# Designing a nanobody against an ABM domain-containing protein

The target was an ABM domain-containing protein with this sequence: MSEIERAASQPLYRVNKFAVPPEARDEFLDLVAKTFAVVRSQEGYVREWILEQNAGPGVFNFVTMIEFASEEVAPRIVSALAALDRELRLDREAMMGRLNIRTDFGSYKRLESLV

The starting binder was a 123-residue nanobody: QVQLQESGGGLVQPGGSLRLSCAASGFTVRKYLMNWVRQAPGEGREWVSSIYDGSGSTYYADSVKGRFTIARDNVKNTLYLLMDSLKSDDTAVYYCARSRIDWSRFKLIYDSWGQGTQVTVSS

Computed backbone of the complex, before any changes:
């Protein structure tokens, strides 16, 4: 009983990488701020990292990472973001295309055996 | 063949209660992420509640939290939405939907829908 419940509560990480042209920076960061305001308000949010590249040849100059308590909160989070997008009349894929922003989005779990 | 059929909608006064049912056939509700989604006149579809296939954990939109309860009856293969303290803002067509998460896009993909049942909250 309790082991099954604990397995269902493993943290989930969303890591999103962006290659944002200089002229798109302000509009992009405005969207990031609005997006994270919604995410932070949701039950199951744990913490975030919003990182800007300071050096190096890497393609992506922005990375966001969000830790959620478990994958089971995902329906609530994705629905809340869809509601934000409806309010803003926003198609995120179309916006990224218009602004020439490259993206690489992924979901991750922590590797327990290395700690 | 996968089928979902909602029932239990109707006209109710503010503060009232209603129970929606969704009879499922062609699959086992316990094995899927099941949802209630609503659409108010002139609006897009709004996710209301989900029950997770693994633990059976339940999740709610902020607008309905504390007032609505999602439940399932695995013997009858039926999903329920128990609605209390209804407000005029709850007026909508309510859909039962089966879904999965598209982890690449971080979105719910609804792969089966019922026909919907109308809920009207009016004084």

Residues are numbered sequentially along each chain, without an antibody numbering scheme. Nothing here was measured; all structures and outcomes are predictions.

The site centered on a target helix. The nanobody's L33 (CDR1), Y52 (CDR2) and I101 (CDR3) surrounded target P75, while CDR2 hydrogen-bonded to target E72. In CDR3, W103 and F106 reached between the helix and neighboring strand residues, including target R14. From the framework, W47 rested on target S79 and K65 formed a salt bridge with target E43.

Each design was made from, and compared with, the best one so far, called the baseline. All swaps were in the nanobody.

## 1. S57->K and L108->I

S57->K with L108->I: a predicted worse binder. In the baseline, S57 in CDR2 hydrogen-bonded to target E72, and L108 in CDR3 lay against target V78. The variant could not be placed reliably, so its contacts offered no explanation. Neither swap was kept.

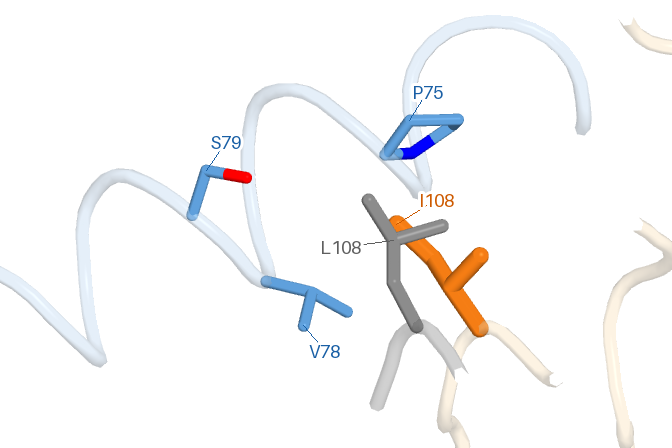
L108->I near target P75, V78 and S79, with the old side chain gray, the new one orange and target residues blue. In every panel, a dashed line is a polar contact in that particular model; a bond that most other predictions lack is treated as absent in the text.

## 2. K31->D, Y59->N and R105->K

Predicted binding with K31->D, Y59->N and R105->K improved greatly. In CDR2, N59 preserved the tyrosine's hydrogen bond to the backbone of target E72, but leaned on target R76 instead of E72 and V73. In CDR3, K105 formed a salt bridge with target E93, which arginine had only grazed. Position 31 in CDR1 had no stable contact before or after.

The nanobody's S50 and S57 also gained packing against target P75 and E72, respectively. A smaller residue at 59 may have let CDR2 settle closer, although no swap was isolated. All three entered the baseline.

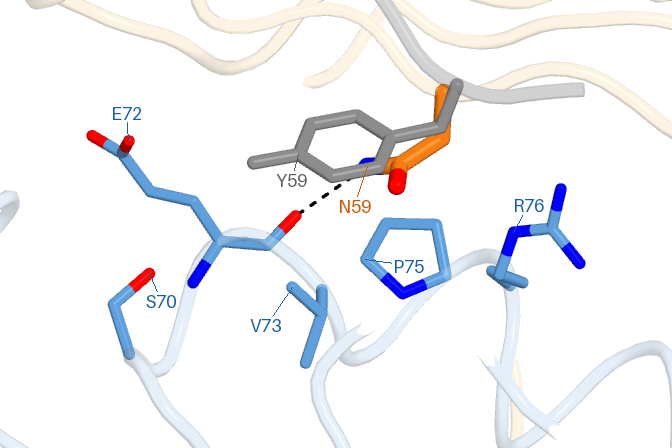
Y59->N beside target E72, V73, P75 and R76.

## 3. L33->V, W103->N and F106->E

For L33->V, W103->N and F106->E, the computed binding verdict was strongly unfavorable. L33 had touched target P75, W103 had covered target L12, E71 and A74, and F106 had nestled among target R14, I77, V78 and L81. No dependable complex emerged. Replacing aromatic rings with polar groups plausibly left this largely hydrophobic patch poorly covered. The baseline stood.

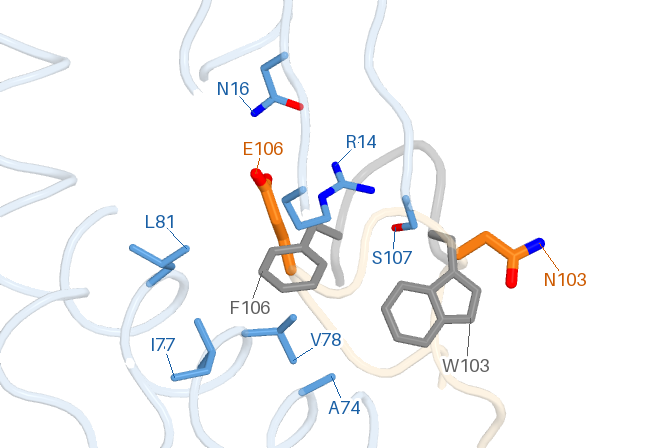
F106->E and W103->N, overlaid on the earlier pose, near target R14, A74, I77, V78 and L81.

## 4. L33->P and S50->D

Modelled binding by the L33->P, S50->D variant trailed far behind the baseline's. Both original residues had contacted target P75, and the variant's placement was uncertain. Proline can distort a strand, and aspartate is costly to bury against a nonpolar ring, so either could have been responsible. Both were discarded.

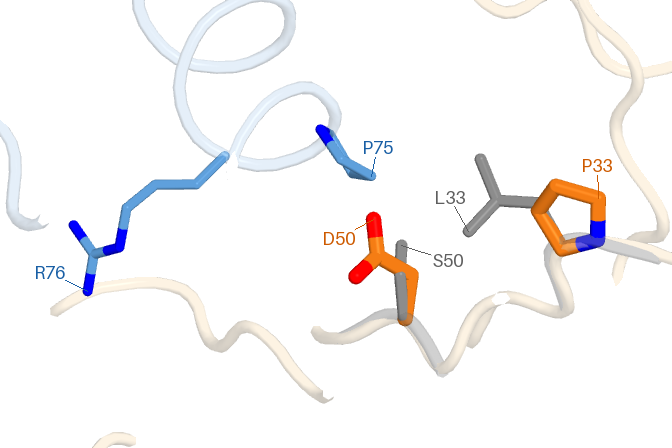
L33->P and S50->D, overlaid on the earlier pose, near target P75 and R76.

## 5. R30->T, S57->G and F106->H

R30->T, S57->G and F106->H on the target: a large predicted impairment. R30 in CDR1 had made no lasting contact, and the variant had no trustworthy binding position. Glycine removed the side chain at a contact with target E72, while histidine offered a more polar ring to target I77, V78 and L81. Either loss could have mattered, and the baseline was retained.

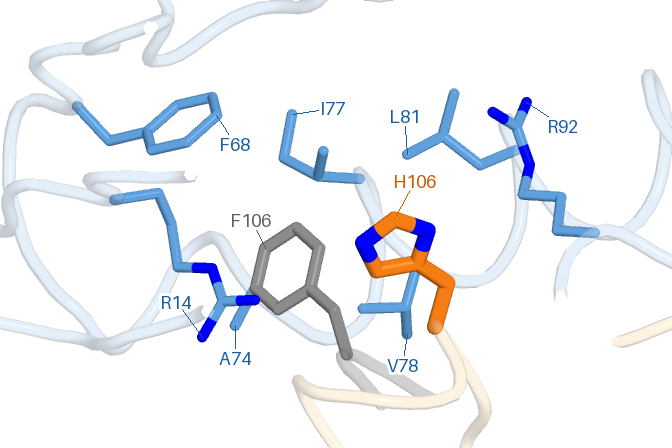
F106->H, overlaid on the earlier pose, near target R14, I77, V78 and L81.

## 6. R30->N and Y52->F

R30->N with Y52->F: essentially no change in predicted binding. Position 30 still lacked a stable contact. F52 stayed against target E72 and P75 but no longer reached E71, suggesting that the ring mattered more than its hydroxyl here. The swaps were not carried forward.

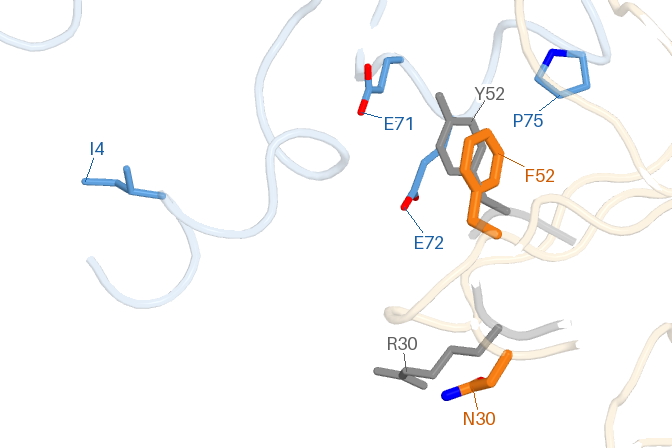
Y52->F and R30->N, shown with target I4, E71, E72 and P75.

## 7. L33->Y

Predicted binding with L33->Y worsened sharply. Leucine had rested against target P75, whereas the tyrosine variant could not be positioned with confidence. This lone swap suggested that the space beside that proline could not accommodate a long, rigid aromatic side chain. Leucine stayed.

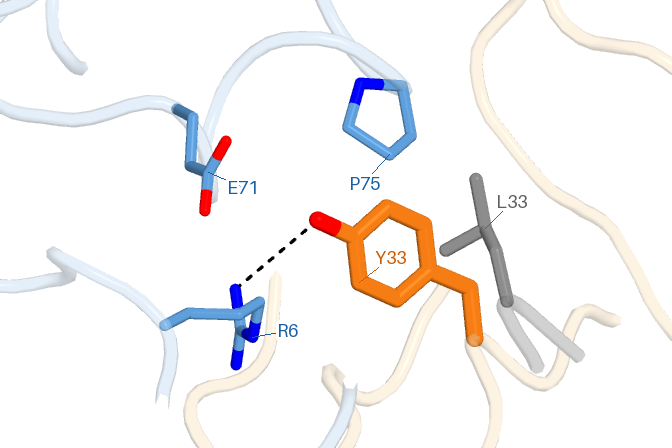
L33->Y near target R6, E71 and P75.

## 8. D53->P

For D53->P, the computed binding verdict was favorable. Neither residue at this CDR2 position held a contact with the target, but neighboring Y52 gained a hydrogen bond to target E71. Proline restricts the backbone, so it may have helped indirectly by holding the loop in a suitable shape. P53 joined the baseline.

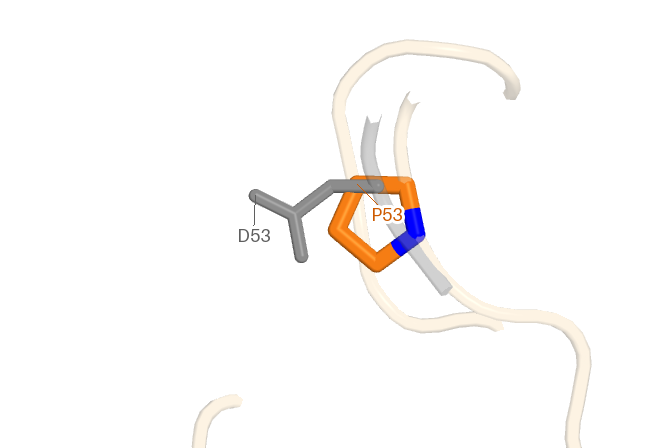
D53->P, with no target residue close enough to be drawn.

## 9. S50->Y, K105->Y and F106->W

Modelled binding by the S50->Y, K105->Y, F106->W variant fell far below the baseline's. Y50 kept contact with target P75 and added hydrogen bonds to the backbone of target E72 and R76, while W106 additionally reached target F68.

However, Y105 gave up the salt bridge to target E93, W47 lost target R76 and S79, and N59 lost its bond to target E72. The larger rings apparently made new contacts at the expense of established ones. None was kept.

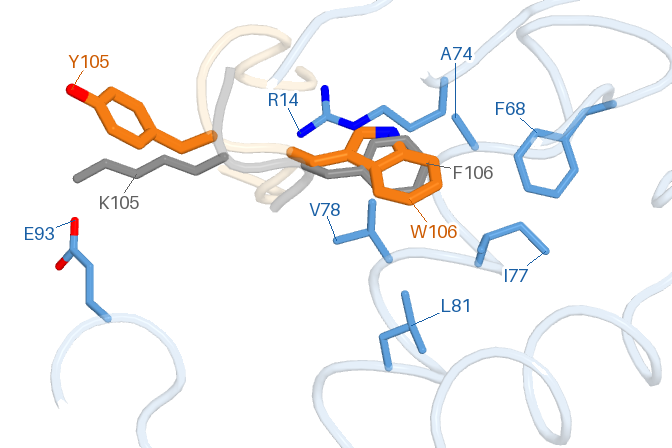
F106->W and K105->Y near target R14, F68, V78, L81 and E93.

## 10. S50->N, Y52->N and I101->Y

S50->N, Y52->N and I101->Y on the target: a severe predicted impairment. All three original residues had bordered target P75, and Y52 had also bonded to target E71. No reliable arrangement was found. Removing one ring while adding bulk elsewhere probably spoiled the fit around the proline. The baseline remained.

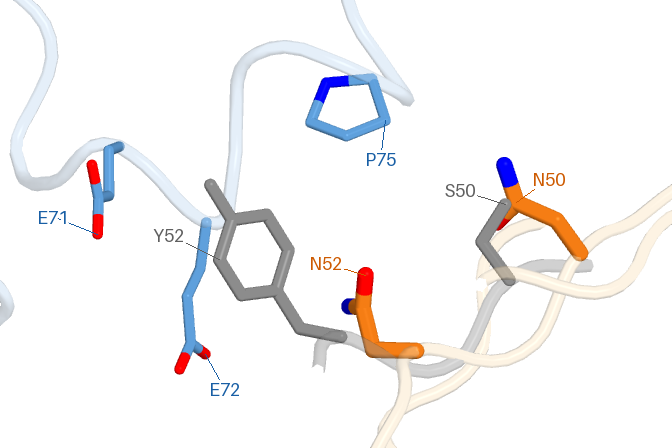
Y52->N and S50->N near target E71, E72 and P75.

## 11. N59->W

N59->W: a much worse binder by prediction. Asparagine had hydrogen-bonded to target R76 and the backbone of target E72. Tryptophan lay against target V73 and R76 without either bond. Y52 also lost target E71, and the nanobody's K65 came near the likewise positive target R76. Position 59 seemed to suit a compact polar group, and asparagine stayed.

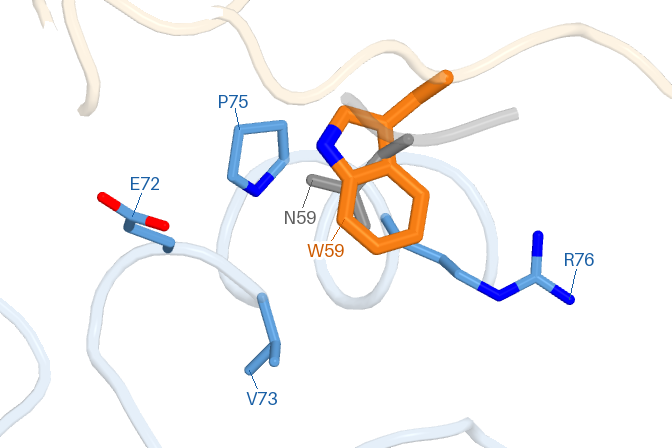
N59->W beside target E72, V73, P75 and R76.

## 12. N59->D and W103->H

Expected binding with N59->D and W103->H worsened greatly. D59 gained a salt bridge to target R76 but lost the bond to the target E72 backbone, consistent with aspartate lacking asparagine's hydrogen-bond donor. H103 retained the backbone bond to target R14 and bonded to target S107, yet no longer covered target L12, E71 and A74. Y52 again lost target E71. The new polar contacts apparently did not repay these losses, and both swaps were dropped.

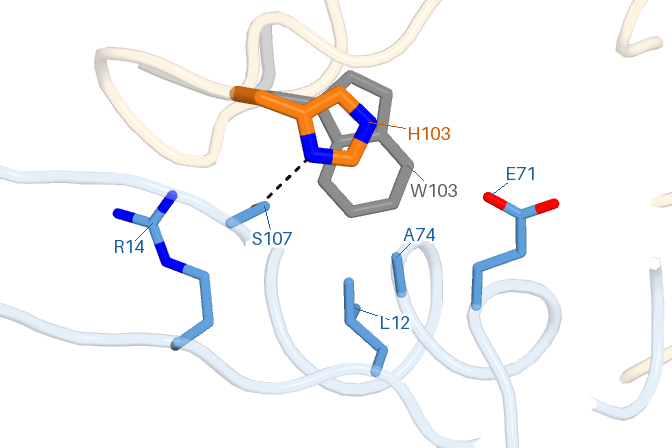
W103->H near target L12, R14, E71, A74 and S107.

## 13. Y52->F, N59->S and F106->S

For Y52->F, N59->S and F106->S, the computed binding verdict was strongly unfavorable. The new contacts could not be assigned reliably. Since F52 had been tolerated in design 6, likelier causes were the loss of the F106 ring from the hydrophobic patch or the shorter reach at 59, though Y52 now had a bond to target E71 to lose. The baseline stood.

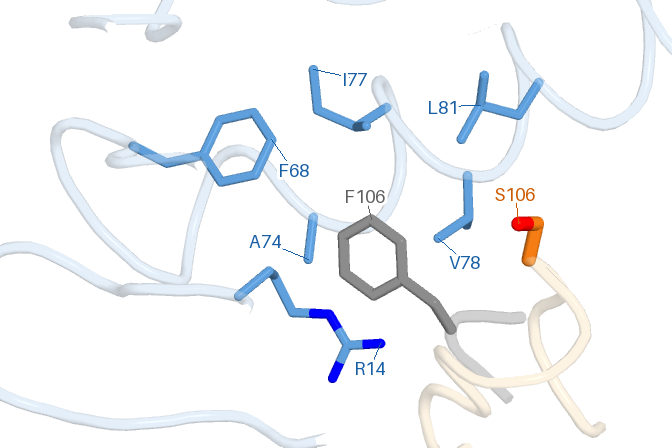
F106->S near target R14, I77, V78 and L81.

## 14. S57->M

Modelled binding by the S57->M variant resembled the baseline's. In this baseline, serine touched target E72 without a hydrogen bond, and methionine did the same. The position appeared to have room for a longer side chain without rewarding it. Serine was retained.

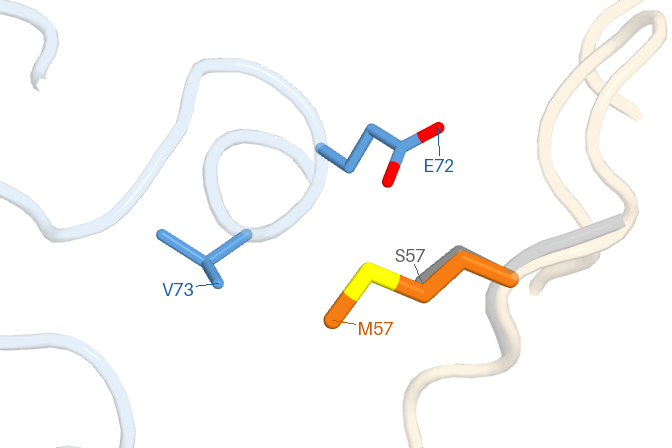
S57->M beside target E72 and V73.

## 15. Y52->W and K107->I

Y52->W and K107->I on the target: a predicted improvement. W52 covered target E71, E72 and P75 without the tyrosine's hydrogen bond. In CDR3, I107 only brushed target V78, as lysine had, and L108 lost contact with target P75. The broader ring may have fitted the helix better, but the contacts did not explain the gain, and neither swap was tested alone. Both entered the baseline.

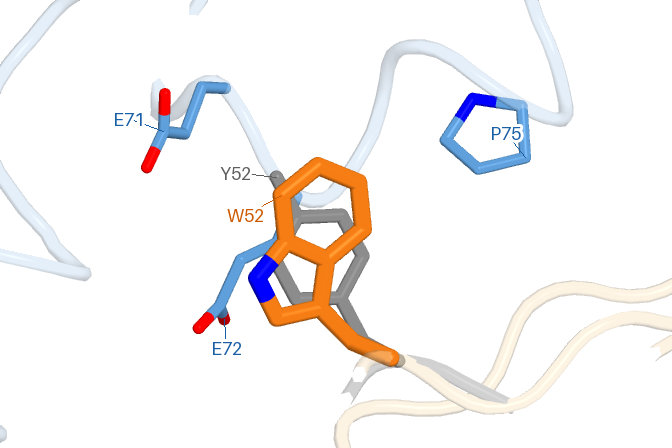
Y52->W beside target E71, E72 and P75.

## 16. W52->F and N59->Y

W52->F with N59->Y: a far worse binder by prediction. F52 kept target E72 and P75 but lost E71. Y59 bonded to target E72 and touched target R76, but the backbone bond disappeared, as did the packing of S57 against target E72. Bulk at 59 may again have displaced CDR2, though the smaller ring at 52 could also have contributed. Neither swap was kept.

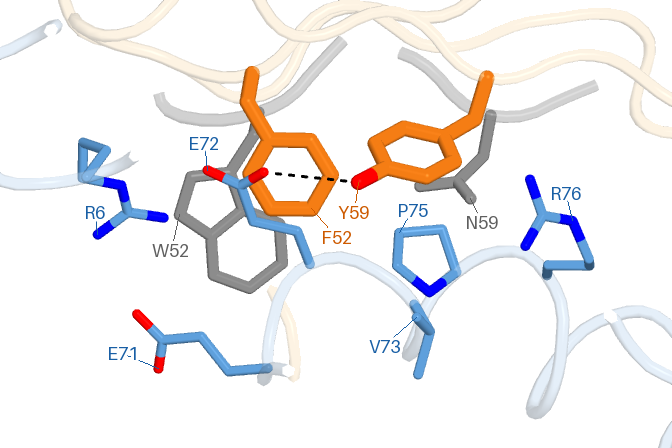
N59->Y and W52->F near target E71, E72, P75 and R76.

## What the target wants from a binder

The best overall was design 15: QVQLQESGGGLVQPGGSLRLSCAASGFTVRDYLMNWVRQAPGEGREWVSSIWPGSGSTNYADSVKGRFTIARDNVKNTLYLLMDSLKSDDTAVYYCARSRIDWSKFILIYDSWGQGTQVTVSS

It carried K31->D, Y52->W, D53->P, Y59->N, R105->K and K107->I, and was predicted to bind far better than the starting nanobody, with a confidently modelled interface.

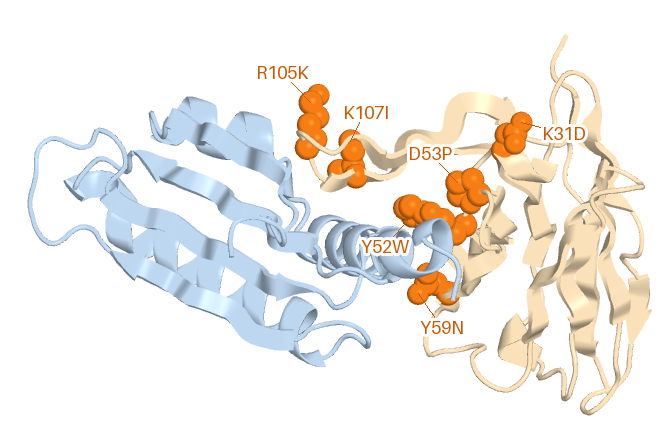
The final complex, with the target pale blue, the nanobody pale orange and side chains that differ from the start as orange spheres.

The predictions favored a close fit around target P75, supplied by the nanobody's L33, W47, S50, I101 and an aromatic residue at 52, tryptophan in the best design. They favored proline at 53, probably for loop shape, and asparagine at 59, which bonded to the target E72 backbone while lying against target R76.

In CDR3, they favored W103 against target L12 and A74, and F106 against target I77, V78 and L81. Salt bridges bordered this core, joining the nanobody's K105, D62 and K65 to target E93, R76 and E43, respectively, although their separate contributions were not tested.

The clearest things to avoid were large aromatic residues at 33 and 59. Designs with smaller, polar residues at 103 or 106, or larger ones at 50, also fared poorly, always alongside other swaps. Extra contacts brought no predicted benefit when they came with a loss of the bond between position 59 and the target's backbone.